Client: The target is the resolvase/invertase-type recombinase catalytic domain-containing protein from Nocardia farcinica.
Target sequence: MTTAIGYIRQEHAGRDTDQLRALIEACAQRRGLDLAEIYIAELKEFMPLLVLLERMHTVHAQVVIAPTAEHIWSHRRAITEQAEMVIARPEQAWPHRHRWPLPDAVRTW
Starting nanobody, numbered sequentially along the chain: EVKLVESGGGLVQPGGSLRLSCAASGSISSFIGMGWYRQTPGKQRDLVADIDFGDSTEYGDSVKGRFTISRDNTKNTVYLQMNSLKPEDTAVYYCYGIDFNLKYYWGQGTQVTVSS

Predicted structure:
Amino acid sequence: MTTAIGYIRQEHAGRDTDQLRALIEACAQRRGLDLAEIYIAELKEFMPLLVLLERMHTVHAQVVIAPTAEHIWSHRRAITEQAEMVIARPEQAWPHRHRWPLPDAVRTW
Amino acid sequence: EVKLVESGGGLVQPGGSLRLSCAASGSISSFIGMGWYRQTPGKQRDLVADIDFGDSTEYGDSVKGRFTISRDNTKNTVYLQMNSLKPEDTAVYYCYGIDFNLKYYWGQGTQVTVSS
Repeated sequence: MTTAIGYIRQEHAGRDTDQLRALIEACAQRRGLDLAEIYIAELKEFMPLLVLLERMHTVHAQVVIAPTAEHIWSHRRAITEQAEMVIARPEQAWPHRHRWPLPDAVRTW
Repeated sequence: EVKLVESGGGLVQPGGSLRLSCAASGSISSFIGMGWYRQTPGKQRDLVADIDFGDSTEYGDSVKGRFTISRDNTKNTVYLQMNSLKPEDTAVYYCYGIDFNLKYYWGQGTQVTVSS
């Protein structure tokens, strides 16, 4: 079973932390992923991407799941160099080593 | 309906500069990311530059140090300052935008020609 880690940035969570956790948990279940943990990057965390990457290596996560795009979008290139990136709502996934900024849908001009 | 409109393309001599603009029109509040891709005939599209809603930027390797992406205060208009232009920069430049629902929008493209 493929291992995933959840990622929430507190600055985008507002009052919704329980709801955001539920989005990640439901997404992992739908995709048949083993959700090892959910890392919540607190407001004081000054290098959340580095912490996330370290935790991914510790738990051997191959997938990162964010609840919505604003939590993860600024880190998308670094994350896809290491893992598949998934956004739970709307559900969409980018493979390991995705060629940014290509859309997931095919238009080749 | 949201439309992206590019402007600022044209013919320029090697070593010259151009500034491209791309504005979103229609009923949209913001993009999570905007940027530029270019297409040379017979080749795949190459990333030129991208900027996200937090002003994080990315550049294609061939344009780093020569091109600068920026955007206006409304975050619905993106600019590409192109300096030290070379013949290999000749291409159709396409603006794109990605909204917070992860829908992609493409412009129609603007021709940039770098030639003596």
Every structure and binding effect discussed here is a model's prediction, so experiments could show something different. The first design carries L102D, in CDR3. What does that substitution do?

Consultant: In the parent, the nanobody's Leu102 sits among the target's Ala69, Trp73, Ile87, Pro90, Gln92 and Trp94. L102D is predicted to impair binding severely, so the parent stays. The model no longer settles on a reliable placement. A likely reason is that a charged side chain is poorly suited to such a largely nonpolar pocket.

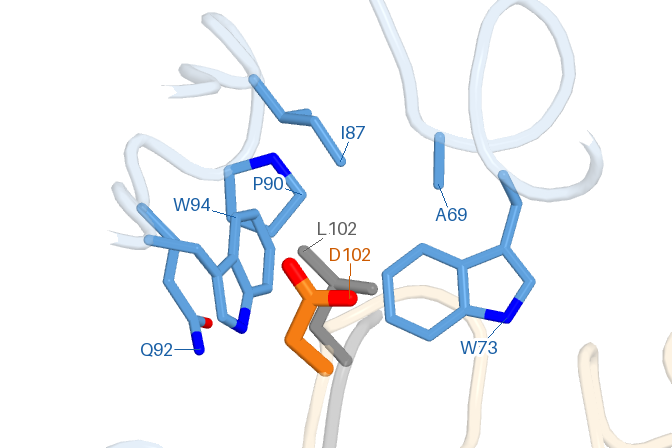
L102D laid onto the parent's pose, with the old side chain in gray, the new one in orange and the target's Ala69, Trp73, Ile87, Pro90, Gln92 and Trp94 in blue. These views use one predicted model apiece and draw its polar contacts as dashes; some don't hold up in repeat predictions, and the text doesn't count them.

Client: Next is E58R, in CDR2. What is at stake there?

Consultant: Glu58 of the nanobody lies against the target's Arg77. The substitution is expected to reduce affinity by a wide margin, and the parent is kept. No dependable pose remains from which to read new contacts. Arg58 would place a positive charge near another positive charge, which probably causes repulsion.

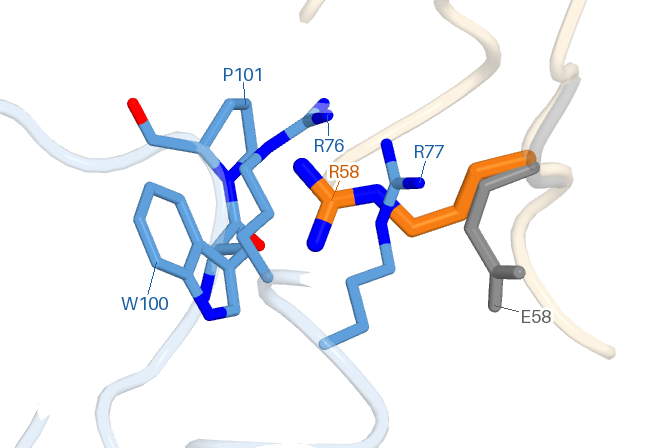
E58R laid onto the parent's pose, with the target's Arg76, Arg77, Trp100 and Pro101.

Client: Moving to CDR1, what about I32A?

Consultant: Ile32 makes nonpolar contact with the target's Ala69 and Trp73. I32A is predicted to be strongly deleterious, and the parent does not change. The binding pose becomes uncertain. Alanine is still nonpolar but much smaller, so it probably leaves part of this contact unfilled.

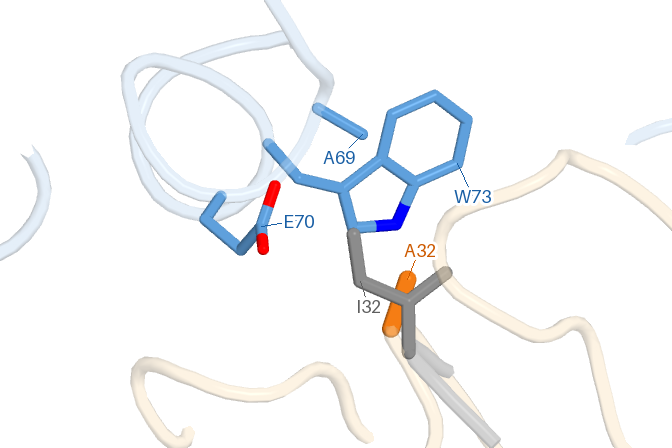
I32A beside the target's Ala69, Glu70 and Trp73.

Client: And I32R, which puts a long side chain at the same position?

Consultant: The residue being replaced is the same Ile32, resting on the target's Ala69 and Trp73. This substitution is also predicted to impair binding badly, and the parent stands. Again the model gives no trustworthy arrangement. Arginine has the length that alanine lacks, but its charge is probably a poor match for a nonpolar contact.

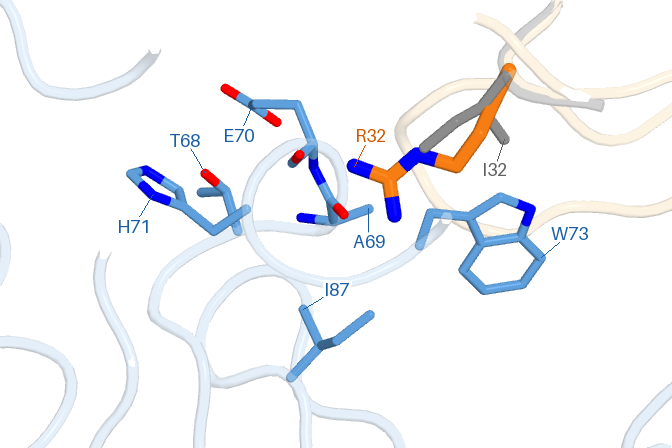
I32R laid onto the parent's pose, with the target's Thr68, Ala69, Glu70, His71, Trp73 and Ile87.

Client: One residue along in CDR1 is Gly33. What happens with G33D?

Consultant: Gly33 has no steady contact with the target. G33D is expected to enhance affinity, a plain improvement, and this design becomes the new parent. Asp33 hydrogen-bonds to the target's Trp73, packs against it and forms a salt bridge with the target's Arg76. The gain probably comes from placing a negative charge beside that arginine.

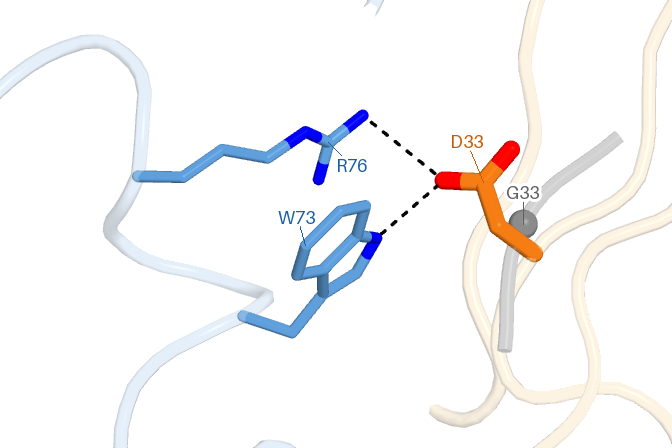
G33D beside the target's Trp73 and Arg76.

Client: With Asp33 in the parent, the next design has D52M, in CDR2. What does Asp52 do beforehand?

Consultant: It contacts the target's Ser74. D52M is predicted to be highly deleterious, so the parent with Asp33 is retained. The modelled interface loses its definition. Methionine removes a negative charge from a region close to the target's Arg76 and Arg77, which may be part of the cost.

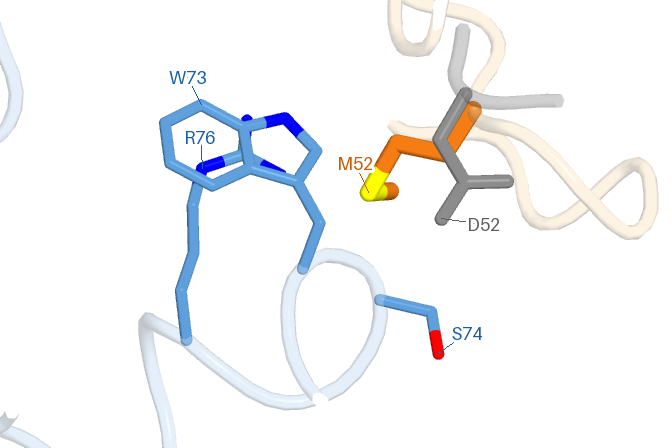
D52M beside the target's Trp73, Ser74 and Arg76.

Client: The following design combines D52E/F53V/I98F/N101D, two substitutions in CDR2 and two in CDR3. Which contacts do they affect?

Consultant: Asp52 touches the target's Ser74, Phe53 packs against His12 and Glu70, Ile98 rests on Trp73, and Asn101 only grazes Pro90. Together the four are predicted to impair binding severely, and the parent remains. No reliable contacts can be read for the new side chains. The blame cannot be assigned to any one of them, since they are changed together.

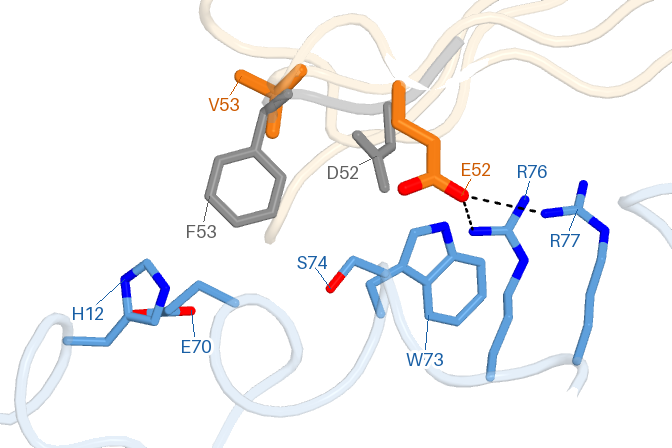
D52E/F53V, two of the design's substitutions, beside the target's His12, Glu70, Trp73, Ser74, Arg76 and Arg77.

Client: Another combination is D33E/F53I/N101F/L102K, spanning all three CDRs. What do the original residues contribute?

Consultant: Asp33 holds the target's Trp73 and Arg76, Phe53 covers His12 and Glu70, and Asn101 has slight contact with Pro90. Leu102 packs among Ala69, Trp73, Pro90, Gln92 and Trp94. The set is expected to reduce affinity greatly, so the parent carries on. Its pose is not dependable. Lysine's charge in the nonpolar pocket is a plausible contributor, but the design does not isolate it.

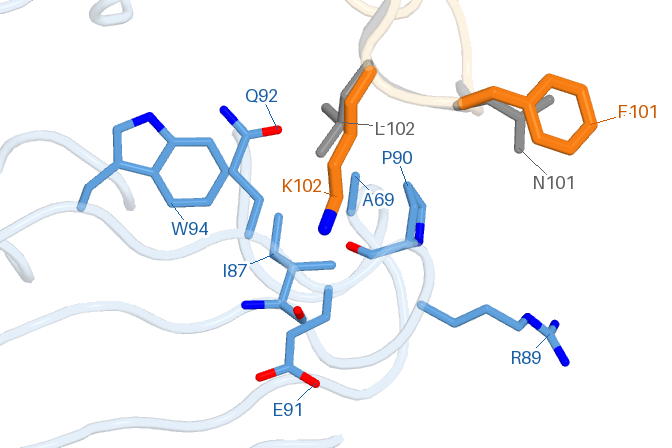
L102K/N101F, two of the design's substitutions, laid onto the parent's pose with the target's Ala69, Ile87, Arg89, Pro90, Glu91, Gln92 and Trp94.

Client: What if position 102 in CDR3 is changed alone, to an aromatic residue, with L102Y?

Consultant: The starting contacts are the same ones Leu102 makes with Ala69, Trp73, Pro90, Gln92 and Trp94. L102Y is predicted to be neutral, and the parent is not replaced. Tyr102 gives up Ala69, reaches Ile87 and hydrogen-bonds to the backbone of the target's Pro90. Elsewhere, Phe53 loses its packing on His12 and Phe100 loses its packing on Glu70. These gains and losses may roughly cancel.

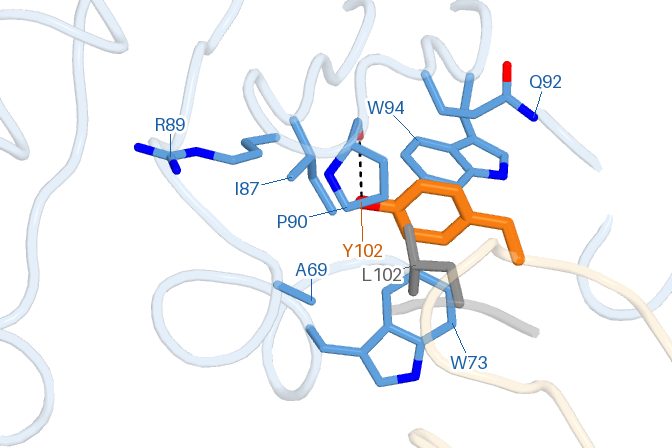
L102Y beside the target's Ala69, Trp73, Ile87, Arg89, Pro90, Gln92 and Trp94.

Client: I98V is a small trim in CDR3. Does it matter?

Consultant: Ile98 packs against the target's Trp73. The substitution is expected to leave affinity about where it is, and the parent stays in place. Val98 makes only slight contact with Trp73. Asp33 also loses its hydrogen bond to Trp73, and Glu58 its salt bridge with Arg77. The contacts alone do not explain why these losses carry so little predicted cost.

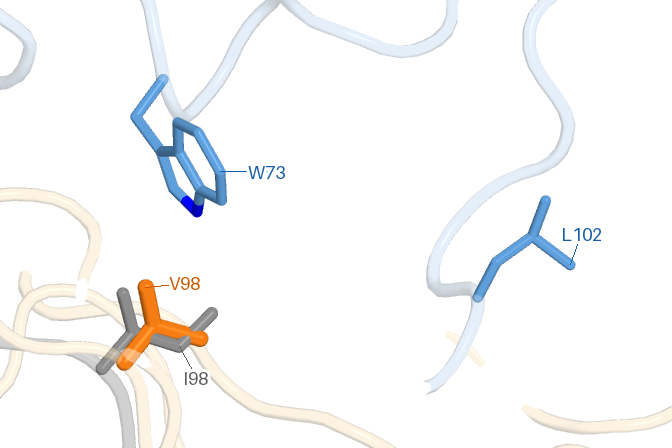
I98V beside the target's Trp73 and Leu102.

Client: Next comes D33A/F53V/I98F/N101G, again across the three CDRs. What is being replaced?

Consultant: Asp33 bonds with the target's Trp73 and Arg76, Phe53 packs on His12 and Glu70, Ile98 sits on Trp73, and Asn101 is at the edge of Pro90. The combination is predicted to be severely deleterious, leaving the parent as it is. The model finds no convincing pose. Alanine cannot form Asp33's salt bridge, which may contribute, but the four effects cannot be separated.

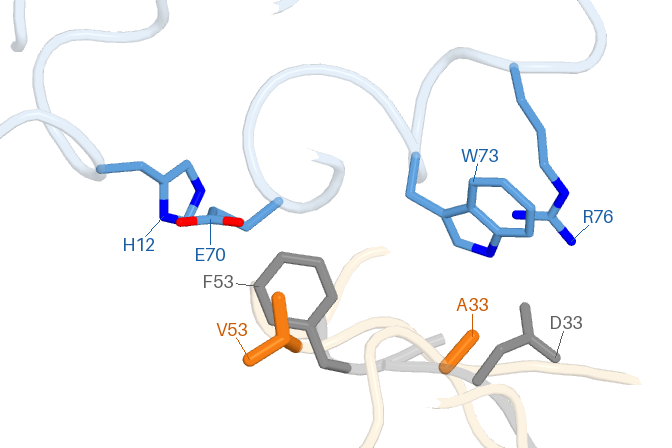
F53V/D33A, two of the design's substitutions, beside the target's His12, Glu70, Trp73 and Arg76.

Client: Back in CDR1, what does I32L do?

Consultant: Ile32 packs on the target's Ala69 and Trp73. I32L is predicted to improve binding plainly, and it joins Asp33 in the new parent. Leu32 keeps both contacts. Elsewhere, Glu58 loses its salt bridge with Arg77 and Leu102 its contact with Ala69. The listed contacts therefore do not account for the gain; a better fit of the similar-sized leucine is only a possibility.

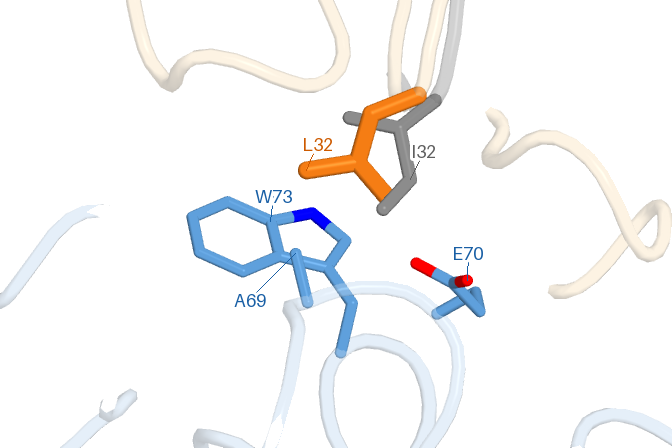
I32L beside the target's Ala69, Glu70 and Trp73.

Client: The next design rebuilds much of CDR3 with F100W/N101V/L102F/Y104E. What do those four positions do in the parent?

Consultant: Phe100 lightly touches the target's Glu70 and Pro90, and Asn101 just meets Pro90. Leu102 packs on Ile87, Pro90, Gln92 and Trp94, while Tyr104 lies against Val106. Together the substitutions are expected to enhance affinity, again plainly, and all four enter the parent.

Trp100 now packs on Ala69 and Glu70, and Val101 on Pro90. Phe102 covers Ala69 and Trp73 as well as the four residues Leu102 already touched. Glu104 packs on the target's Leu102 and forms a salt bridge with Arg107. Tyr37 loses a hydrogen bond to the backbone of the target's Leu102. Broader aromatic contact and the new charge pair may both help, but their shares are unknown.

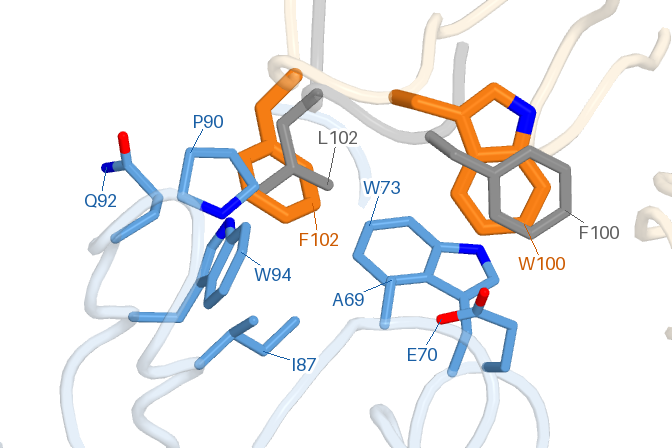
L102F/F100W, two of the design's substitutions, beside the target's Ala69, Glu70, Trp73, Ile87, Pro90, Gln92 and Trp94.

Client: Val101 in CDR3 can be made larger still. How does V101W fare?

Consultant: Val101 packs against the target's Pro90. V101W is predicted to be neutral, so the parent keeps valine. Trp101 contacts the same proline and nothing more, which suggests that extra aromatic bulk finds no additional partner here.

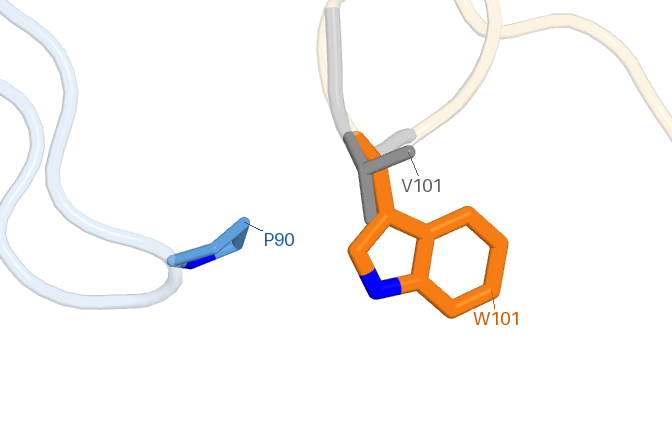
V101W beside the target's Pro90.

Client: What about L32T/D52T/F53L/W100F, which touches all three CDRs?

Consultant: Leu32 packs on the target's Ala69 and Trp73, and Asp52 lightly meets Trp73 and Ser74. Phe53 covers His12 and Glu70, and Trp100 lies on Ala69 and Glu70. The group is predicted to impair binding heavily, and the parent is untouched. No firm pose survives. Threonine's smaller, more polar side chain may suit position 32 poorly, though the loss cannot be pinned on it.

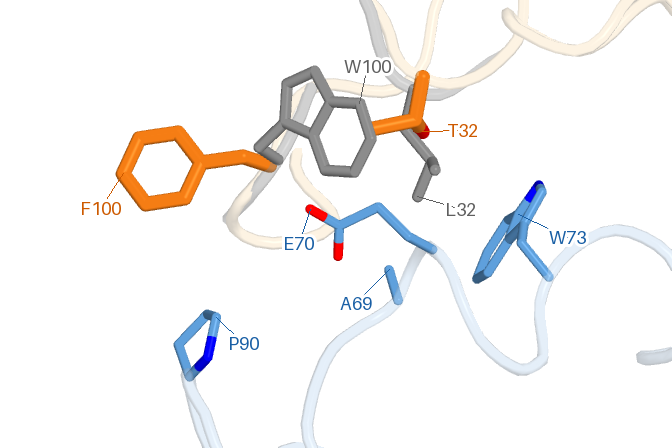
W100F/L32T, two of the design's substitutions, laid onto the parent's pose with the target's Ala69, Glu70, Trp73 and Pro90.

Client: Now F102V, alone in CDR3. What does Phe102 hold beforehand?

Consultant: It packs on the target's Ala69, Trp73, Ile87, Pro90, Gln92 and Trp94. F102V is expected to reduce affinity sharply, so the parent retains phenylalanine. Val102 keeps only Trp73, Gln92 and Trp94, and Trp100 loses its contact with Ala69. Valine is nonpolar but probably too small to fill the pocket.

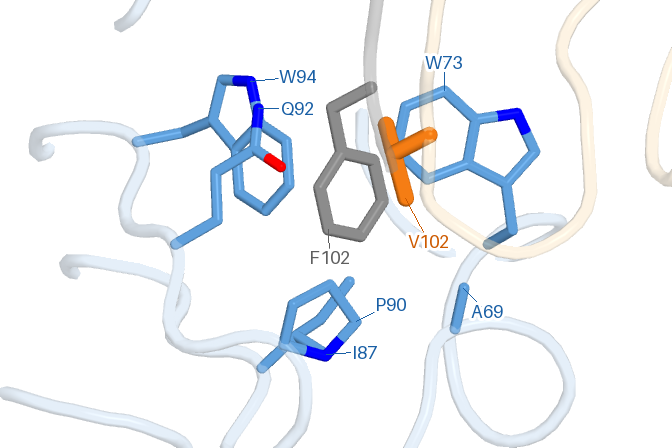
F102V beside the target's Ala69, Trp73, Ile87, Pro90, Gln92 and Trp94.

Client: Position 58 in CDR2 returns with E58S. What changes?

Consultant: Glu58 packs on the target's Arg77. The substitution is predicted to be neutral, and the parent is kept. Ser58 hydrogen-bonds to Arg77 instead. A small polar side chain can apparently stand in for glutamate here, without bringing a positive charge towards the arginine.

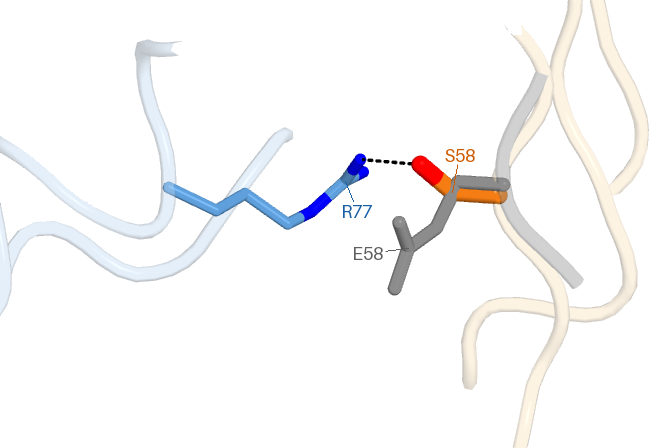
E58S beside the target's Arg77.

Client: And D52R, also in CDR2?

Consultant: Asp52 has only light contact with the target's Trp73 and Ser74. Even so, D52R is predicted to be strongly deleterious, and the parent is unchanged. Arg52 packs on Ser74 but brings its positive charge close to Arg76 and Arg77, so repulsion is a likely cause. Asp33 also loses its packing on Trp73, and Val101 its packing on Pro90.

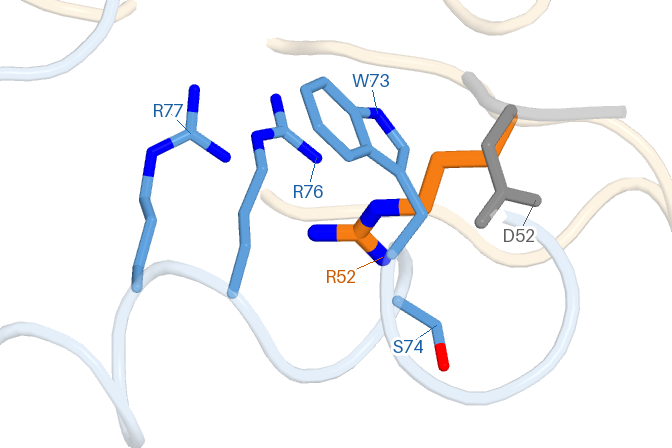
D52R beside the target's Trp73, Ser74, Arg76 and Arg77.

Client: What does Y96N do, at the start of CDR3?

Consultant: Tyr96 packs on the target's Pro101. Y96N is expected to make no real difference to affinity, so the parent stays as it is. Asn96 has no steady contact with the target, which suggests that the tyrosine's contact adds little to the prediction.

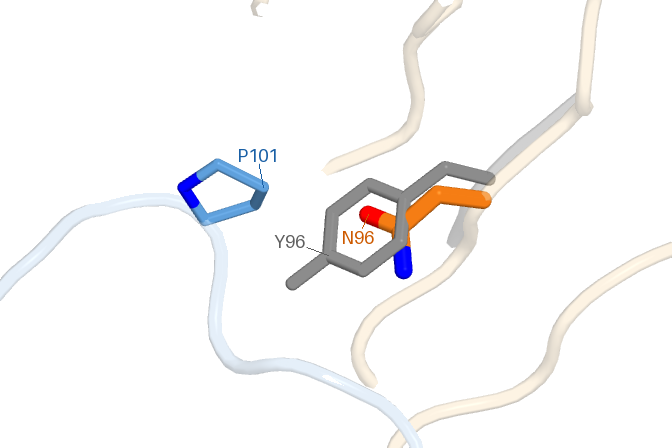
Y96N beside the target's Pro101.

Client: Which design is the overall best, then?

Consultant: It is the parent carrying G33D/I32L/F100W/N101V/L102F/Y104E, which is predicted to bind far better than the starting nanobody.
Final sequence: EVKLVESGGGLVQPGGSLRLSCAASGSISSFLDMGWYRQTPGKQRDLVADIDFGDSTEYGDSVKGRFTISRDNTKNTVYLQMNSLKPEDTAVYYCYGIDWVFKEYWGQGTQVTVSS

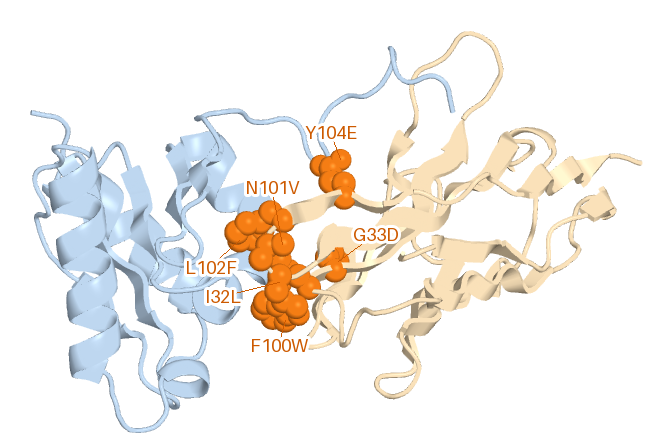
The whole final complex, with the target in pale blue, the nanobody in pale orange and the side chains that differ from the start as orange spheres.

Client: What does this target want from a binder?

Consultant: The predictions favor a nonpolar core flanked by negative charge. Position 102 carries much of that core, among the target's Ala69, Trp73, Ile87, Pro90, Gln92 and Trp94. It favors a large, mostly nonpolar side chain: leucine and tyrosine score alike in one parent, and phenylalanine belongs to the best design. Aspartate and valine fail there alone, and lysine fails in a combination. Position 32 wants leucine or, less favorably, isoleucine against Ala69 and Trp73, not alanine or arginine.

Around the target's Arg76 and Arg77, the predictions favor aspartate at 33 and 52. Position 58 accepts glutamate or serine, but arginine at 52 or 58 is best avoided. Glu104 may likewise help through Arg107, though it arrives with three other substitutions.

Other positions call for less certainty. Phe53 is worth keeping over His12 and Glu70, since every design that replaces it fails, but always alongside other changes. Trp100 is part of a successful group, not a proven gain by itself. Position 98 tolerates valine in place of isoleucine, while phenylalanine appears only in failing combinations. Position 101 accepts valine or tryptophan against Pro90, and position 96 has room to vary.